# A nanobody against Tetrahymena dynein light chain Tctex-type 1

The target is the Tctex-type 1 dynein light chain of Tetrahymena thermophila, and the binder is a nanobody.

Target sequence: MGDTDKEYISEEVQKAIDDSVKQVFGIKDDSSQVTITYNKDKVNLWTQQIIDYTIRGLNKLGKHFKYCVTAILQQTNHAGISVQITAYQDTNTDGSLIQCYEINDIYAIVSVFAMAV

Starting nanobody: QVQLVESGGGSVQAGGSLRLSCAASGQTSSIYTIGWFRQAPGKEREGVAALNTRSGSTYYADSVKGRFTVSLDNAKNTVYLQMNSLKPEDTALYYCAADLDDDLLAIIPLFYDYWGQGTQVTVSA

Structure prediction before any mutation:
Amino acid sequence: MGDTDKEYISEEVQKAIDDSVKQVFGIKDDSSQVTITYNKDKVNLWTQQIIDYTIRGLNKLGKHFKYCVTAILQQTNHAGISVQITAYQDTNTDGSLIQCYEINDIYAIVSVFAMAV
Amino acid sequence: QVQLVESGGGSVQAGGSLRLSCAASGQTSSIYTIGWFRQAPGKEREGVAALNTRSGSTYYADSVKGRFTVSLDNAKNTVYLQMNSLKPEDTALYYCAADLDDDLLAIIPLFYDYWGQGTQVTVSA
Repeated sequence: MGDTDKEYISEEVQKAIDDSVKQVFGIKDDSSQVTITYNKDKVNLWTQQIIDYTIRGLNKLGKHFKYCVTAILQQTNHAGISVQITAYQDTNTDGSLIQCYEINDIYAIVSVFAMAV
Repeated sequence: QVQLVESGGGSVQAGGSLRLSCAASGQTSSIYTIGWFRQAPGKEREGVAALNTRSGSTYYADSVKGRFTVSLDNAKNTVYLQMNSLKPEDTALYYCAADLDDDLLAIIPLFYDYWGQGTQVTVSA
């Protein structure tokens, strides 16, 4: 166990989410064109994949946290959305992050709670 | 544990083909996924393709779909990356990597436990 095994680092969590969204939707860092659009027959699969890849990436960091990951995929048909999250936590050790992505007509909202153990 | 050795890199003109090999040794029965990654100078390492060694399922980055094919020879514990219709932007150091933990098929570098040394592929215009 290294010096950072118990430290919440939001950049690592953000990277894990980013990698997972790229894996599911094929997004490249260099602004490559993405052709995926909202598909009612695939969104449940995509949502579960984002969660699974995110949890796996977080666990590979090798830190002493329990993680809770949620994902919401919405078609961006000009409807508004408000998403709020909270937890009973230890603010000295725990952390959380929400990341929002807009990919063509898909709005993806991914949240992570990291609770030190 | 697991050792991975890449081979088959080289120089080729655009439109050409190369086949890379990833020979695995050690505790190879523990491998769930073999992935191929590449890194061009000044760029981040990116995923290219992955193969689940038990189901045969494959995943490809969009930039290589239809041009690259990954396959497995179980008898030789070797995974191949057939690269066709090569472009100058495919120039990179290519790595194979092994994921021993579960069957999530992905081209996310953090998932992979063991890495080869890499083999250079250069595609000239």

The site is a largely helical surface of the target, with Asp19 to Gln23 in one stretch, Asp52 to Leu61 in another, and a loop carrying Gly26 and Lys28. Residues are numbered sequentially along each chain, without an antibody numbering scheme.

All structures and binding effects here are computed, and none has been tested experimentally. Each trial makes one or more changes to the reference, the best design so far.

## CDR3 and the target's Lys60

Trial 1. Does L110I confer improved recognition of the target?

Result: Yes, predicted recognition improves. Leu110, in the binder's CDR3, rests against the target's Gly57 and Lys60, whereas Ile110 touches Lys60 and Leu61. Isoleucine is similarly hydrophobic but branches nearer the backbone, a shape that may fit this patch better. The variant becomes the reference.

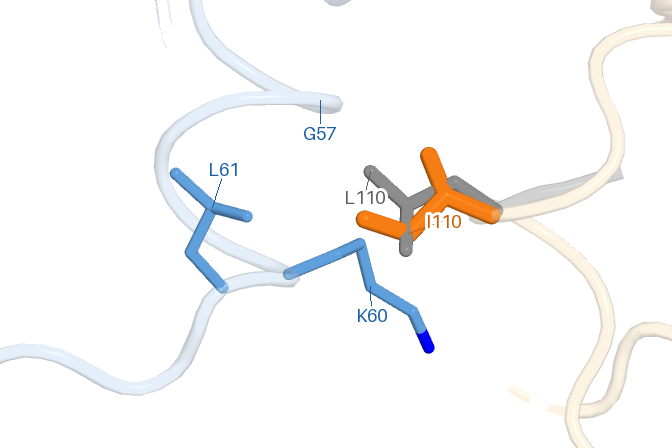
L110I beside the target's Gly57, Lys60 and Leu61, with the old side chain gray, the new one orange and target residues blue. In every panel, a dashed line is a polar contact in that particular model; the text goes by what most predictions agree on, which may be fewer bonds.

Trial 2. Is complex formation favored or disfavored by F111Y?

Result: Disfavored, in the model. Phe111 of CDR3 lies against the target's Tyr53, Arg56 and Gly57. Tyrosine keeps Tyr53 and Arg56, hydrogen-bonds to the Tyr53 backbone and uses its own backbone to bond with Lys60. However, the Gly57 contact disappears, as does a salt bridge from the binder's framework Glu46 to the target's Lys28. Accommodating the hydroxyl may shift the binder at a cost the new bonds cannot repay.

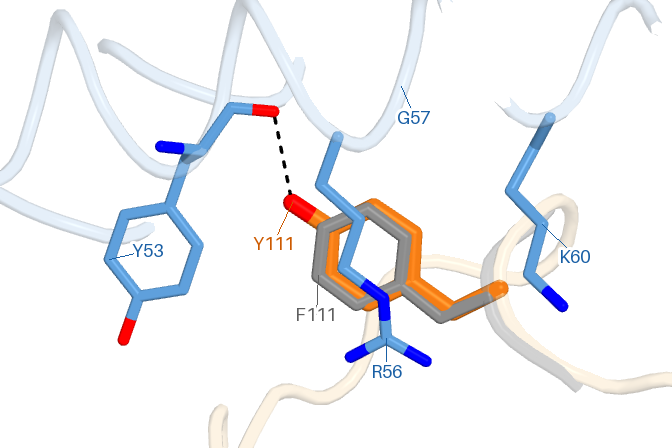
F111Y with the target's Tyr53, Arg56, Gly57 and Lys60.

Trial 3. Is D101E tolerated without loss of affinity?

Result: Yes, predicted affinity is about unchanged. Either acid at this CDR3 position forms a salt bridge with the target's Lys60, whose flexible side chain can probably accommodate both lengths. The reference keeps Asp101.

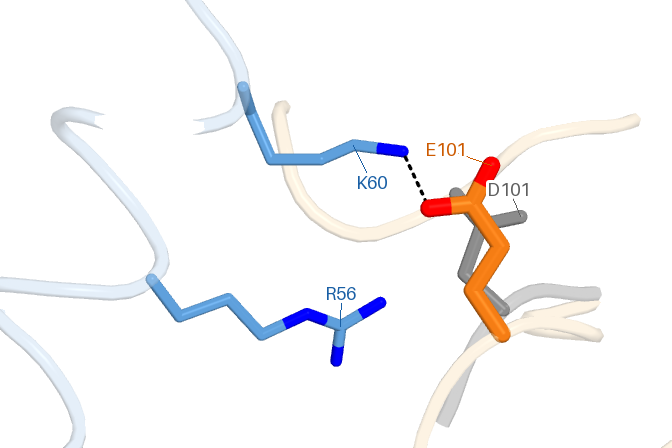
D101E with the target's Arg56 and Lys60.

Trial 4. Does the I110E variant gain or lose affinity?

Result: It loses predicted affinity. The binder's Glu110 gives up isoleucine's contacts with the target's Lys60 and Leu61. It forms a salt bridge with Lys15, but sits near the negatively charged Asp19. The binder's Glu44 also approaches a like charge, the target's Asp29, while the Glu46 bridge to Lys28 and the contact of the binder's Ile108 with Tyr53 are lost. Position 110 appears better served by a hydrophobic group, and isoleucine stays.

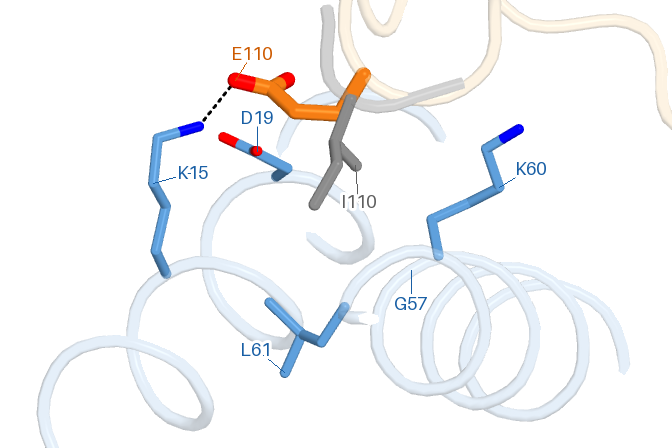
I110E with the target's Lys15, Asp19, Gly57, Lys60 and Leu61.

Trial 5. After D101E and P109E together, does binding go down?

Result: No, predicted binding goes up. Where the binder's Asp101 pairs only with the target's Lys60, Glu101 forms salt bridges with both Arg56 and Lys60 and lies along the lysine. Neighboring CDR3 position 109 makes no lasting target contact as proline or glutamate. Since D101E alone is neutral, P109E seems to contribute, perhaps by letting the loop settle differently, but it is never tested alone. Both changes enter the reference.

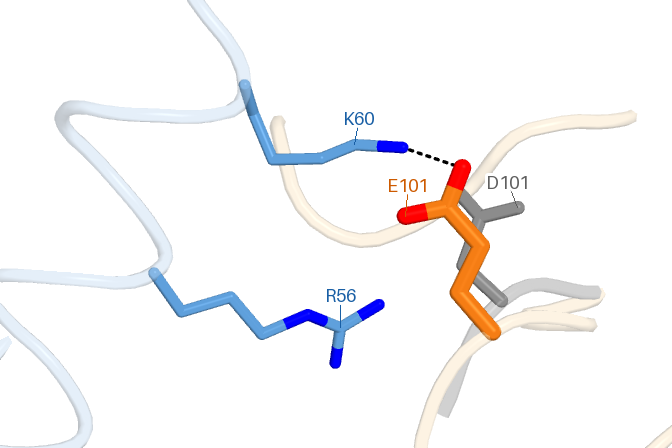
D101E with the target's Arg56 and Lys60.

## CDR1 and the body of CDR3

Trial 6. Suppose I34M is introduced. Is binding predicted to drop?

Result: No, it is predicted to stay about level. Neither isoleucine nor methionine at this CDR1 position keeps contact with the target, so the hydrophobic swap probably leaves the interface undisturbed. The reference retains Ile34.

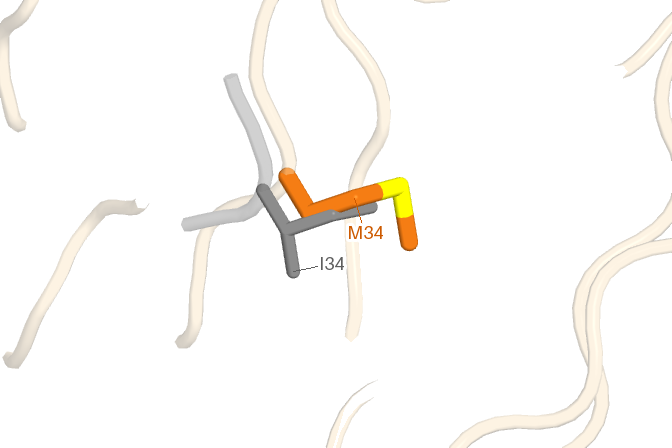
I34M, with no target residue close enough to be drawn.

Trial 7. Does L105R improve recognition of the target?

Result: No, predicted recognition worsens sharply. The binder's Leu105 hydrogen-bonds through its backbone to the target's Tyr53. The arginine variant cannot be placed reliably, so its contacts are unknown. Arginine could in principle make the same backbone bond, which suggests that its length or charge disturbs the loop's shape or fit.

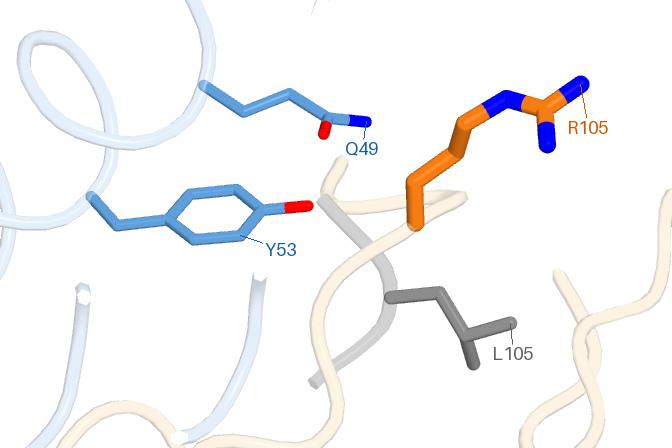
L105R with the target's Gln49 and Tyr53.

Trial 8. Is complex formation favored or disfavored by D99E with I107S?

Result: Strongly disfavored in the prediction, with no trustworthy arrangement of the complex. In the reference CDR3, Asp99 forms a salt bridge with the target's Arg56, and the Ile107 backbone hydrogen-bonds to the target's Gln23. A longer acid could misalign the bridge, and a small polar serine could remove support for the loop. Their effects cannot be separated.

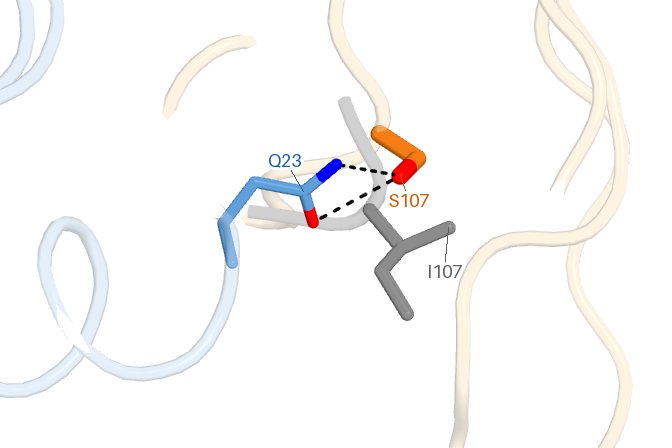
I107S with the target's Gln23.

Trial 9. Is D99S tolerated without loss of affinity?

Result: No, predicted affinity falls. Short and uncharged, the binder's Ser99 loses the salt bridge to the target's Arg56 and makes no stable contact in its place. Its neighbors rearrange: Asp102 trades packing against Arg56 for a backbone hydrogen bond to it, and Leu104 leaves the target's Asp52. Phe111 loses its backbone bond to Arg56 while gaining contact with Gly57 and Lys60. Asp99 may therefore organize the loop around Arg56 as well as attract it, and it is retained.

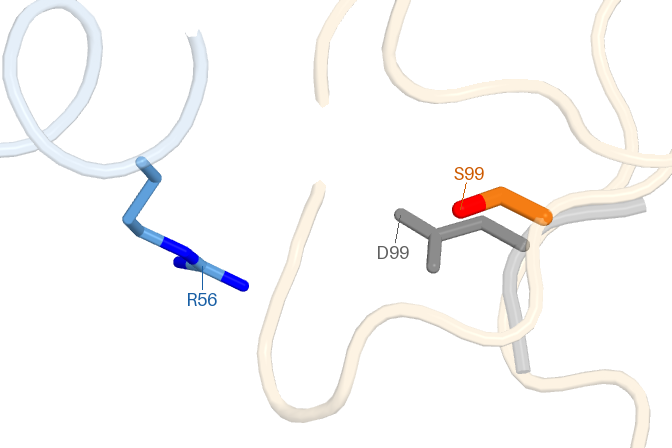
D99S with the target's Arg56.

Trial 10. Does the I108N variant gain or lose affinity?

Result: It suffers a large predicted loss. The binder's Ile108 nestles against the target's Asp19, Gln23 and Tyr53, spanning both helical stretches. The asparagine variant yields no dependable binding geometry. A polar amide is plausibly a poor substitute for a hydrocarbon that covers the aromatic ring and the nonpolar portions of its neighbors.

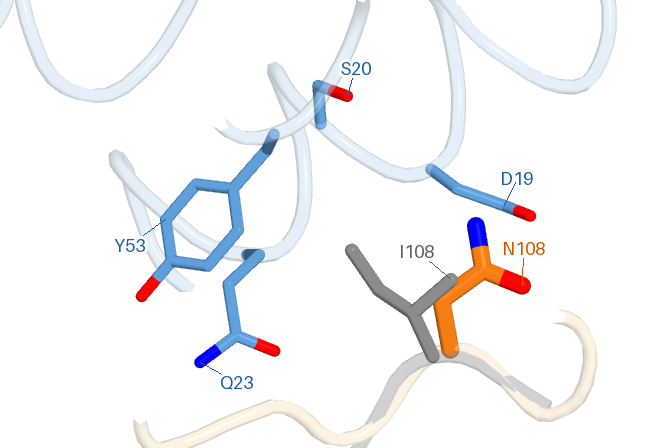
I108N overlaid on the reference pose, with the target's Asp19, Ser20, Gln23 and Tyr53.

## CDR2, CDR3 and the target's Gln23 and Tyr53

Trial 11. After Y59S and L104V together, does binding go down?

Result: Yes, predicted binding falls steeply. Tyr59 of CDR2 leans on the target's Gln23 and hydrogen-bonds to its backbone, and serine does neither. Leu104 of CDR3 touches the target's Asp52, Tyr53 and Arg56, while valine reaches only Tyr53.

Elsewhere in the binder, Asp102 loses its contact with Arg56 and Leu105 its backbone bond to Tyr53. Asp103 gains packing and a salt bridge with Arg56, and Phe111 meets Gly57, evidently without compensating. Both changes shorten a contacting side chain, so either or both could be responsible.

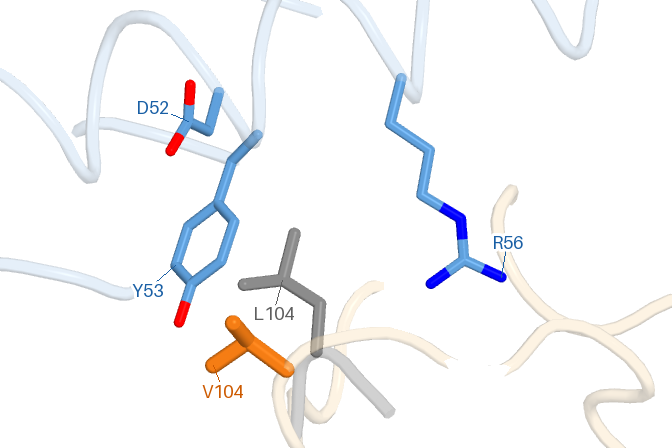
L104V with the target's Asp52, Tyr53 and Arg56.

Trial 12. Suppose A106T is introduced. Is binding predicted to drop?

Result: Yes, it is predicted to drop greatly. The methyl group of the binder's Ala106 sits against the target's Gln23 and Tyr53. With threonine, the binder's position on the target becomes uncertain. The space may be too tight for a larger, branched side chain.

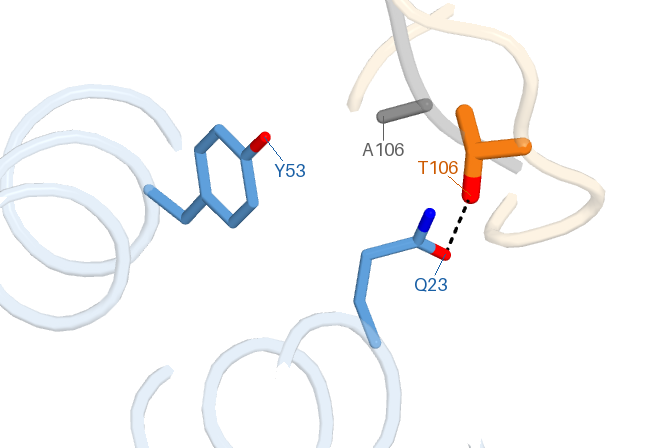
A106T with the target's Gln23 and Tyr53.

Trial 13. Do Y59R and D102E together improve recognition?

Result: No, predicted recognition worsens. In CDR2, Arg59 preserves tyrosine's packing and hydrogen bond with the target's Gln23. In CDR3, Glu102 only grazes the target's Arg56, against which Asp102 rests. The binder's Leu104 also loses Asp52, and Leu105 loses its backbone bond to Tyr53. The visible losses lie in CDR3, but neither change is isolated, and neither is kept.

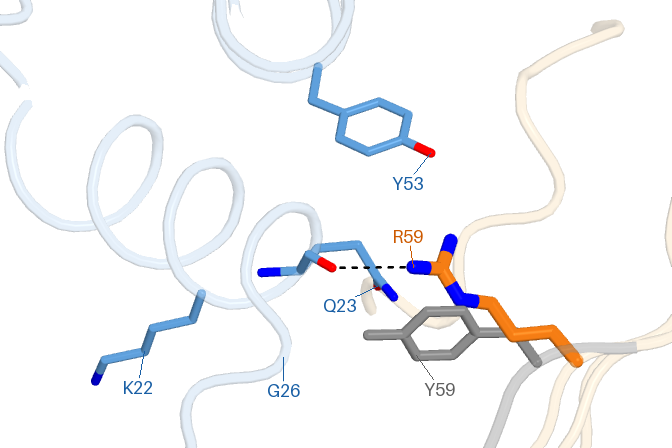
Y59R with the target's Lys22, Gln23, Gly26 and Tyr53.

Trial 14. Is complex formation favored or disfavored by L104I with I108V?

Result: Heavily disfavored in the model, which finds no convincing placement. The binder's Leu104 and Ile108 both touch the target's Tyr53, with Leu104 extending to Asp52 and Arg56, and Ile108 to Asp19 and Gln23. The changes preserve hydrophobicity but move a branch and remove a carbon, respectively. Exact shape thus seems to matter at one or both positions.

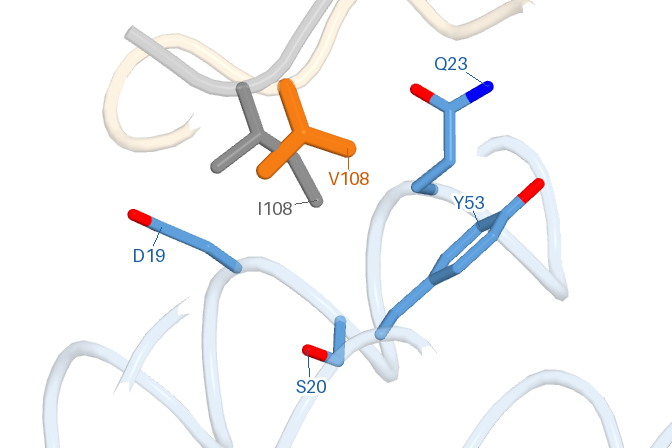
I108V with the target's Asp19, Ser20, Gln23 and Tyr53.

Trial 15. Is A106P tolerated without loss of affinity?

Result: No, the predicted loss is large, and the variant's contacts cannot be established. Proline is bulkier than the binder's Ala106, so, like threonine, it may crowd the target's Gln23 and Tyr53. Its ring could also distort the loop between Leu105 and Ile107, whose backbones both hydrogen-bond to the target.

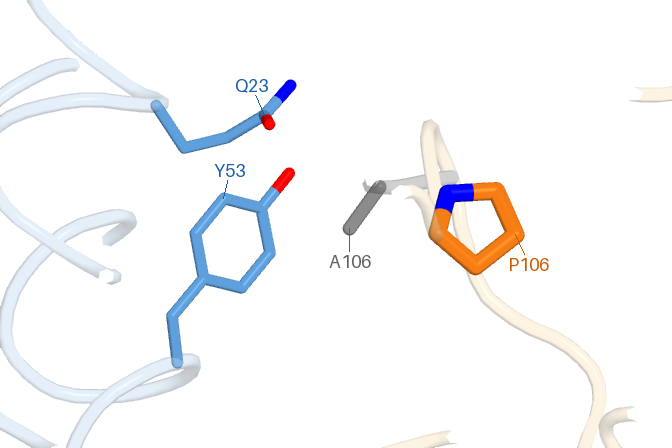
A106P with the target's Gln23 and Tyr53.

## The whole interface

The best design overall is the reference from trial 5, carrying L110I, D101E and P109E. It is predicted to bind far better than the starting nanobody, although confidence in its modeled interface is only moderate.

Final nanobody: QVQLVESGGGSVQAGGSLRLSCAASGQTSSIYTIGWFRQAPGKEREGVAALNTRSGSTYYADSVKGRFTVSLDNAKNTVYLQMNSLKPEDTALYYCAADLEDDLLAIIEIFYDYWGQGTQVTVSA

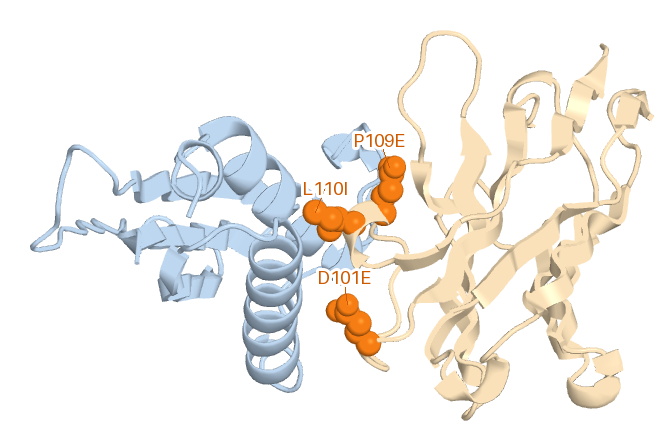
The final complex, with the target pale blue, the binder pale orange and side chains that differ from the start shown as orange spheres.

The predictions favor a closely fitted, hydrophobic CDR3 over the target's Tyr53 and Gln23. This means a small alanine at binder position 106 and bulkier Leu104, Ile108 and Phe111 around it, with Leu105 and Ile107 supplying backbone hydrogen bonds. Tyr59 adds a hold on Gln23, and isoleucine is preferred at 110, against the target's Lys60.

Around that core, the models favor acids facing the target's basic residues: Asp99 at Arg56, Glu101 at Arg56 and Lys60, Asp113 at Lys60, and Glu46 at Lys28. Asp102 also rests against Arg56. The benefit of Glu101 appears only in the company of Glu109.

The predictions argue against enlarging the binder's Ala106, putting arginine at 105, introducing the polar replacements tried at 108, 110 and 111, or removing the charge at 99. Even conservative hydrophobic swaps near Tyr53 deserve caution, and a new hydrogen bond or salt bridge is unlikely to help if it displaces the existing fit.